Scientist: The target is a DUF5640 domain-containing protein from Sphingobacterium cellulitidis: MLAIEKRVKLLTKKLVIATIAVLSFTSCSEEEPIVKSEYIVGRWVLADGKSVPALNLHENNTYEFEISSNADKNVKGNYTYSKYVLTLKNLFDIVYVVTFKNDNEIVLDEISNTAAPDVLHLVRD

The starting nanobody, numbered sequentially, is: QVQLVESGGGLVQAEGSLRLSCLVSGDLFSFATLGWYRQAPGKQREFVARITSGGTINYADSVRGRFTISKDNSKKTLYLQMGSLQPEDTAVYYCRLMLFTIYWGQGTQVTVSS

Structure prediction before any mutation:
């Protein structure tokens, strides 16, 4: 009876240790970037493959428009995003309807200029 | 810093022609949508013509067939060739650059006398 109880406790302790190690390993693995479905946050570049100009959308609802490699010349502002409507706030608000082609490619259809709306194709950098 | 400087405005007789130029400083010229807008006294600024980075061109109905937009990437210059000018074309003409942010020039006056 006592020897069996010691074996069960040892097996239970080994199972708990293995579970903790799996969870810790899984947690370390989850530090890799995870692309969320239809997630606007990130650094977006024109589909031509250049690293600038870029639109950088942050989780705190701020953006940076990166014009050149010199970050001091970035244009900064606040954005809103809801129901696929992206608004870049500055002196003149620019409003887009966002279409996700996949998690890493979007099309921005401008709606703030009804006379000559623009269309932009962006890829996640 | 992106800056836009218009030139080529002036006084012209009806049925005459002018060419406007817009010199763009900075690195956005080849990536942005470029356009011409105009504002007559007492009216809101209105669209005239645009050219996208991909080369798609659009005109306002009131100028189609009379005006031609073009650009020269090596000179970072946007053009508006205006023909068959009428008194209703009288306005301040503005160059516009758009890529996530709007940039305007100071404008150039075009006056068409009858």
């Amino acid at each position: 009876m006592l020897a069996i109880e010691k074996r069960v406790k040892l097996l239970t302790k080994k199972l708990v240790i293995a579970t903790i190690a799996v969870l810790s390993f899984t947690s370390c693995s989850e530090e890799e970037p995870i692309v969320k479905s239809e997630y606007i946050v990130g650094r977006w570049v024109l589909a031509d493959g250049k690293s600038v100009p870029a639109l950088n959308l942050h989780e705190n609802n701020t953006y940076e428009f990166e014009i050149s490699s010199n970050a001091d010349k970035n244009v900064k502002g606040n954005y809103t995003y809801s129901k696929y409507v992206l608004t870049l706030k500055n002196l003149f608000d620019i409003v887009y309807v966002v279409t996700f082609k996949n998690d890493n490619e979007i099309v921005l259809d401008e709606i703030s200029n009804t006379a000559a709306p623009d269309v932009l194709h962006l890829v996640r950098d | 810093q992106v800056q836009l400087v218009e030139s080529g405005g002036g006084l012209v007789q009806a049925e005459g022609s002018l060419r406007l130029s817009c010199l763009v400083s900075g690195d956005l010229f080849s990536f942005a949508t470029l356009g011409w807008y105009r504002q007559a006294p007492g009216k809101q600024r209105e669209f005239v013509a645009r050219i996208t980075s991909g080369g798609t061109i659009n005109y306002a109905d009131s100028v189609r067939g009379r005006f031609t937009i073009s650009k020269d990437n090596s000179k970072k210059t946007l053009y508006l060739q205006m023909g068959s000018l009428q008194p209703e074309d009288t306005a301040v003409y503005y160059c516009r650059l758009m890529l996530f942010t709007i940039y305007w020039g100071q404008g150039t006056q075009v006056t068409v006398s009858s």

Colleague: Every structure and binding outcome here is computed rather than measured.

Scientist: Are the nanobody swaps S53R and I102V bad news for binding?

Colleague: No, predicted binding rises. In CDR2, S53 has no steady partner, whereas arginine reaches target L46 and forms a salt bridge with D48. V102 keeps the CDR3 contact with target I94. The charge pairing plausibly helps, though neither swap is isolated. This variant becomes the reference.

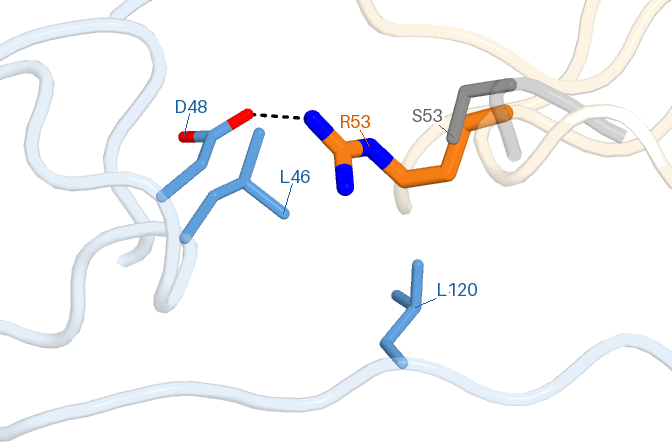
S53R near target L46, D48 and L120, with the old side chain gray, the new one orange and target residues blue. In every panel, a dashed line is a polar contact in that particular model; the discussion ignores those that don't recur across predictions.

Scientist: With T33S, R53S and M98L, is it stronger or weaker than the reference?

Colleague: Much weaker, as modelled. S33 in CDR1 loses its hydrogen bond to target D118, while L98 still meets target I94. S53 trades the salt bridge for a hydrogen bond to the backbone of target V119, probably a poor exchange.

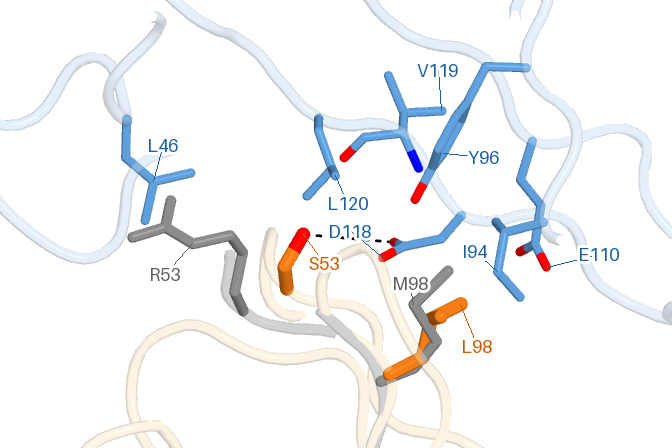
M98L and R53S with target L46, I94, D118 and V119.

Scientist: Does the L28N, F31E, V102A variant bind less well?

Colleague: Yes, far less well in the prediction. L28 in CDR1 covers target P53, F65 and I67; asparagine only hydrogen-bonds to the I67 backbone. E31 pairs with target K50 but leaves L46 and P53, and A102 scarcely reaches target I94. The polar gains apparently cannot replace the hydrophobic contact.

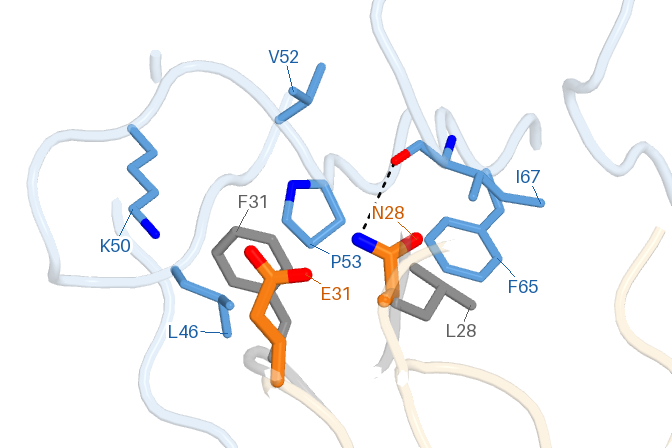
F31E and L28N with target K50, P53, F65 and I67.

Scientist: R53I with F100M would impair recognition. True?

Colleague: True, severely: no reliable binding pose is predicted. The reference buries F100, in CDR3, among target L55, F65, L88, L120 and L122. Flexible methionine may fill that pocket poorly, and isoleucine cannot form the salt bridge.

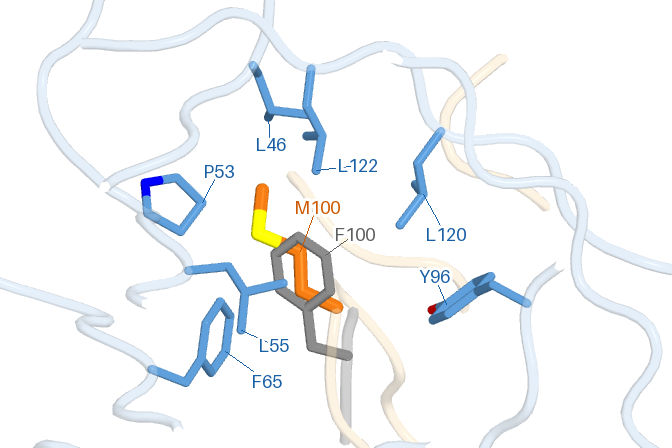
F100M with target L55, F65, L120 and L122.

Scientist: What do L99F and F100Y do to the interaction?

Colleague: They are expected to loosen it greatly, leaving the placement uncertain. L99 normally nestles against target L46, P53, F65 and L120. Enlarging it and its neighbor together may crowd that surface.

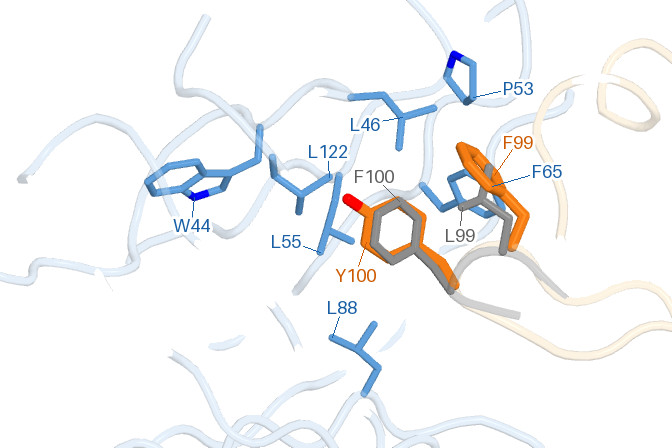
F100Y and L99F laid onto the reference pose, near target L46, P53, L55 and F65.

Scientist: Quick check on D27N, F31P and R50L: gain, loss or wash?

Colleague: A predicted loss. In CDR1, N27 gains a hydrogen bond to the backbone of target I67, while P31 keeps target L46 but loses P53. In CDR2, leucine cannot reproduce R50's hydrogen bonds to the backbone of target A116 and P117. Framework Y37 also loses target N113, suggesting a looser hold on that loop.

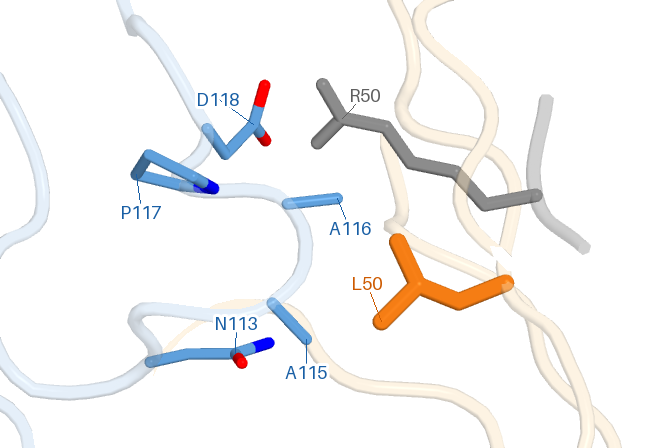
R50L with target N113, A116 and P117.

Scientist: Are L28W and L99I bad news?

Colleague: Yes, predicted binding suffers. W28 reaches target V75 but leaves P53, and I99, branching nearer its backbone, loses target L46 and L120. Both remain hydrophobic, so shape seems to matter too.

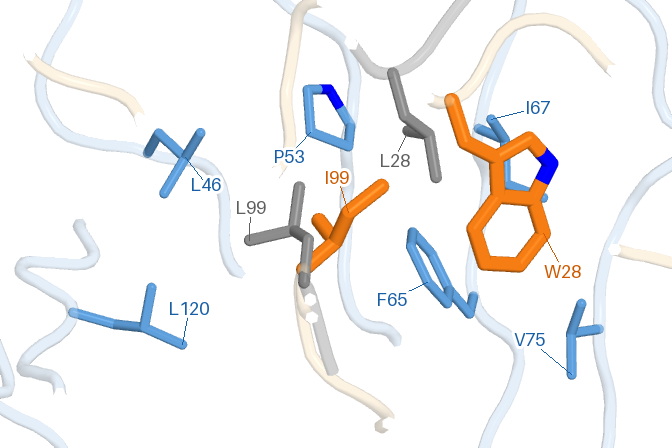
L99I and L28W with target L46, P53, V75 and L120.

Scientist: Stronger or weaker with L28T, L99H and T101V?

Colleague: Far weaker, by prediction. V101 in CDR3 adds target Y63 and L88 to F65. However, T28 retains only target I67, H99 loses target L120, and R53 loses target D48. Putting polar side chains where the leucines sit probably outweighs any gain.

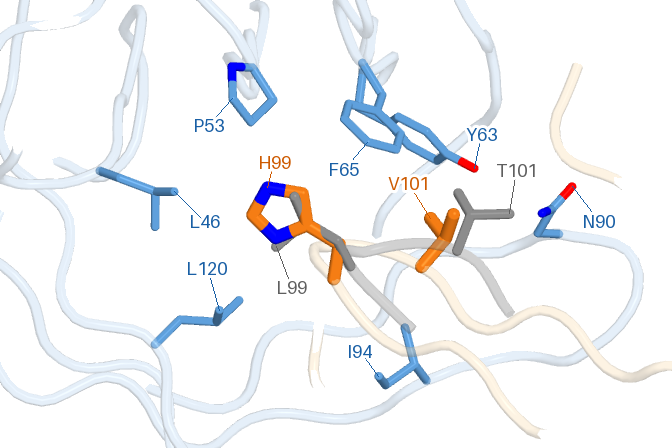
L99H and T101V with target Y63, F65 and L120.

Scientist: Does R53L with F100E bind less well?

Colleague: Yes, the prediction is much worse and finds no convincing pose. Leucine forfeits the pairing with target D48, and glutamate would bring a charge into F100's oily pocket, which is usually costly.

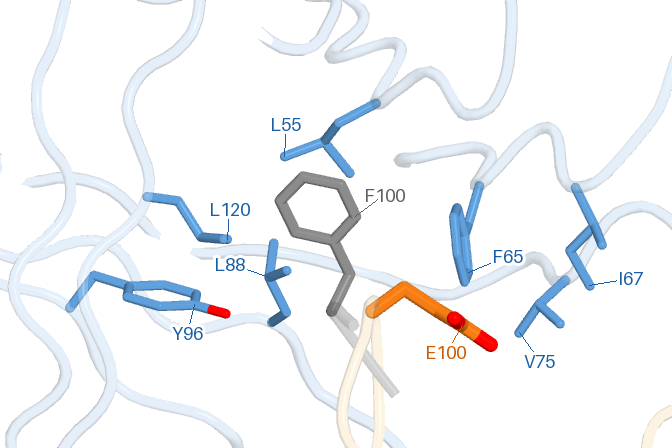
F100E laid onto the reference pose, near target L55, F65, L88 and L120.

Scientist: F31N and R50I would impair recognition. True?

Colleague: True, as modelled. N31 keeps target L46 but loses P53. I50 touches target A116 without arginine's hydrogen bonds, and Y37 again loses target N113. The resemblance to the R50L variant points toward position 50, without isolating it.

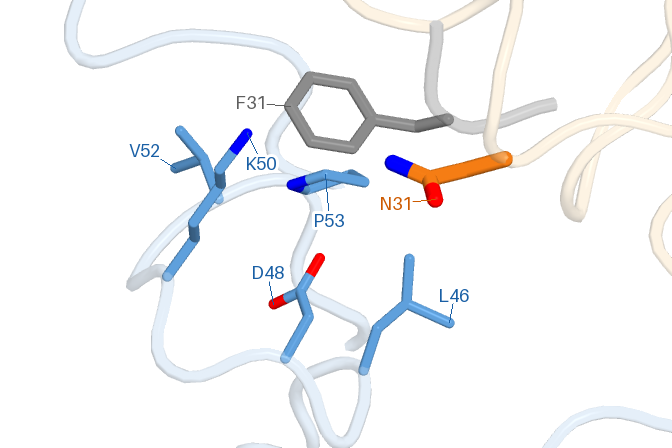
F31N with target L46 and P53.

Scientist: What do F100Y and Y103T do?

Colleague: They loosen the predicted interaction. Y100 stays in the pocket, losing target L88 but gaining A54 and a backbone hydrogen bond to Y96. T103 gives up tyrosine's faint contact with target F65, I67 and V75. So a tyrosine can fit at 100, though its hydroxyl may suit the pocket less.

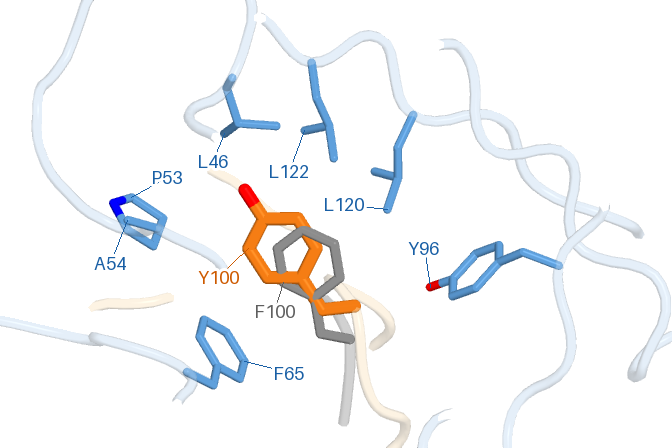
F100Y with target A54, F65, Y96 and L120.

Scientist: M98V and T101I: gain, loss or wash?

Colleague: A predicted gain. T101 touches just target F65, whereas isoleucine also reaches Y63, V75 and L88. V98 shifts from target I94 to D118. Fuller coverage of the hydrophobic strands is a likely explanation, though the swaps come together. Both join the reference.

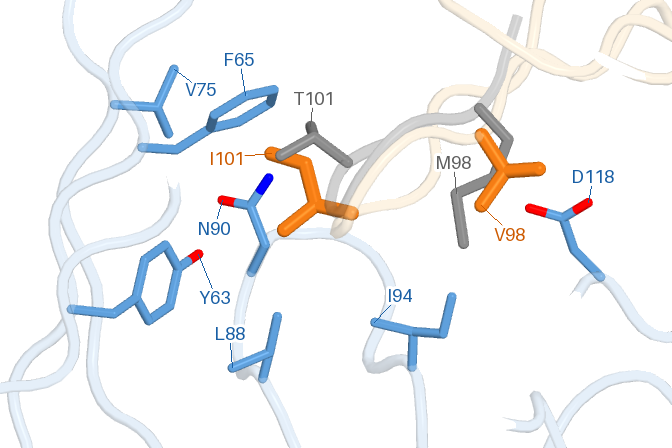
T101I and M98V with target Y63, F65, V75, L88 and D118.

Scientist: Are R50K and R96Y bad news?

Colleague: Yes, binding is expected to suffer. Lysine keeps the hydrogen bond to target A116 but misses P117. In CDR3, tyrosine gives up R96's salt bridge to target E110 and its contact with N113, finding no steady replacement. Either loss could matter.

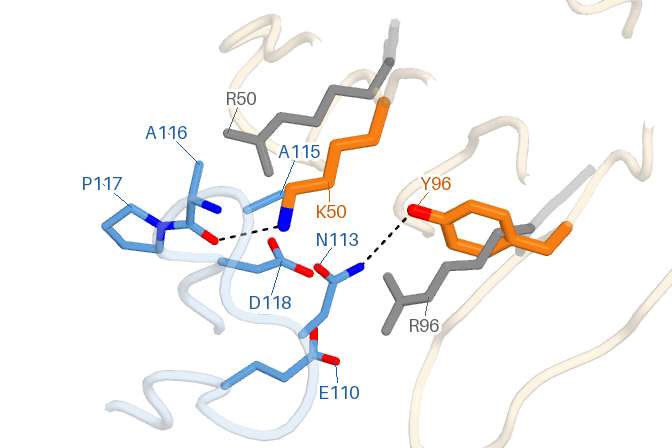
R50K and R96Y with target E110, N113, A116 and P117.

Scientist: Is L28N with F100L stronger or weaker?

Colleague: Much weaker in the prediction, with no dependable pose. Asparagine removes a hydrophobic partner for target F65 and I67, and leucine may underfill the pocket that the F100 ring occupies.

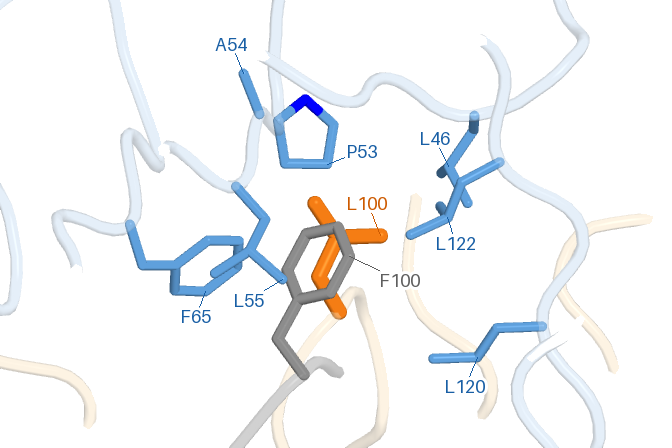
F100L with target L55, F65, L120 and L122.

Scientist: Does the F31S, T33S, G54T variant bind less well?

Colleague: No, it is predicted to bind better. S31 still touches target P53, S33 loses its hydrogen bond to target D118, and position 54 in CDR2 has no steady partner before or after. Those contacts don't explain the gain, though elsewhere L28 regains target P53 and F100 regains target L88. This becomes the reference.

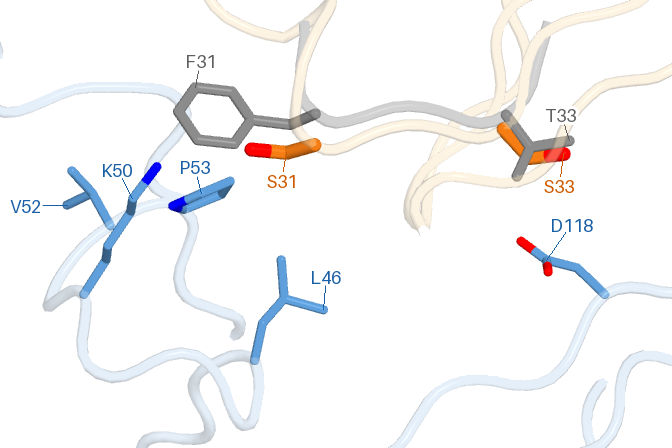
F31S and T33S with target P53 and D118.

Scientist: S33R and Y103R would impair recognition. True?

Colleague: True, and the predicted drop is large. Where serine only grazes target D118, R33 rests against it and pairs with E110, but R96 loses its own bridge to E110. The arginines may compete. R103, like the tyrosine, makes little contact.

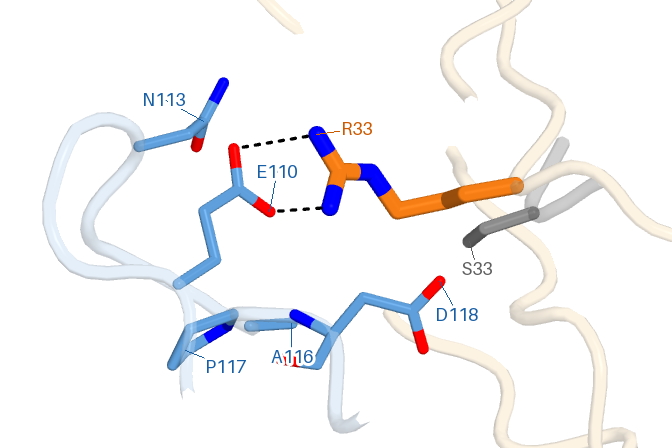
S33R with target E110 and D118.

Scientist: What do R50Y and R96S do?

Colleague: They loosen the modelled interaction. Y50 lies against target A116 and P117 without the hydrogen bonds, and S96 is too short and uncharged to bridge to target E110. Framework F47 also loses target A115 and A116. Ring contact apparently cannot make up for these losses.

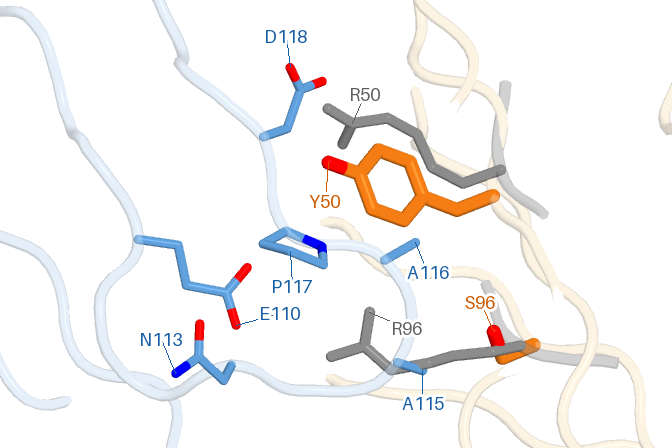
R50Y and R96S with target E110, A116 and P117.

Scientist: Which design is best overall?

Colleague: The one carrying F31S, T33S, S53R, G54T, M98V, T101I and I102V. It is predicted to bind far better than the start, with a confidently modelled interface: QVQLVESGGGLVQAEGSLRLSCLVSGDLFSSASLGWYRQAPGKQREFVARITRTGTINYADSVRGRFTISKDNSKKTLYLQMGSLQPEDTAVYYCRLVLFIVYWGQGTQVTVSS

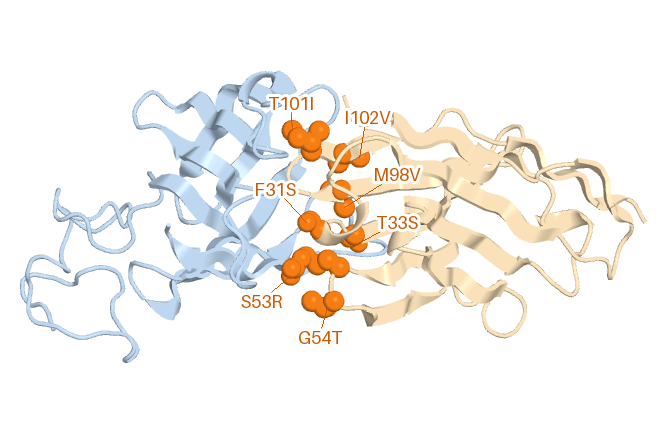
The final complex, target pale blue and nanobody pale orange, with side chains that differ from the start as orange spheres.

Scientist: So what does this target want?

Colleague: The predictions favor well-shaped hydrophobic side chains around target F65: leucine at nanobody positions 28 and 99, phenylalanine at 100 in the leucine-rich pocket, and isoleucine at 101 reaching target Y63 and V75.

Around that core, they favor arginines: R53 for target D48, R96 for target E110, and R50 for the backbone of target A116 and P117. Framework Y37 and F47 help hold that same loop, while positions 31 and 33 tolerate serine.

They disfavor variants that put polar or bulkier residues at 28 or 99, replace F100, remove those arginines, or add a rival for target E110. Because the swaps come in groups, each individual preference remains an inference.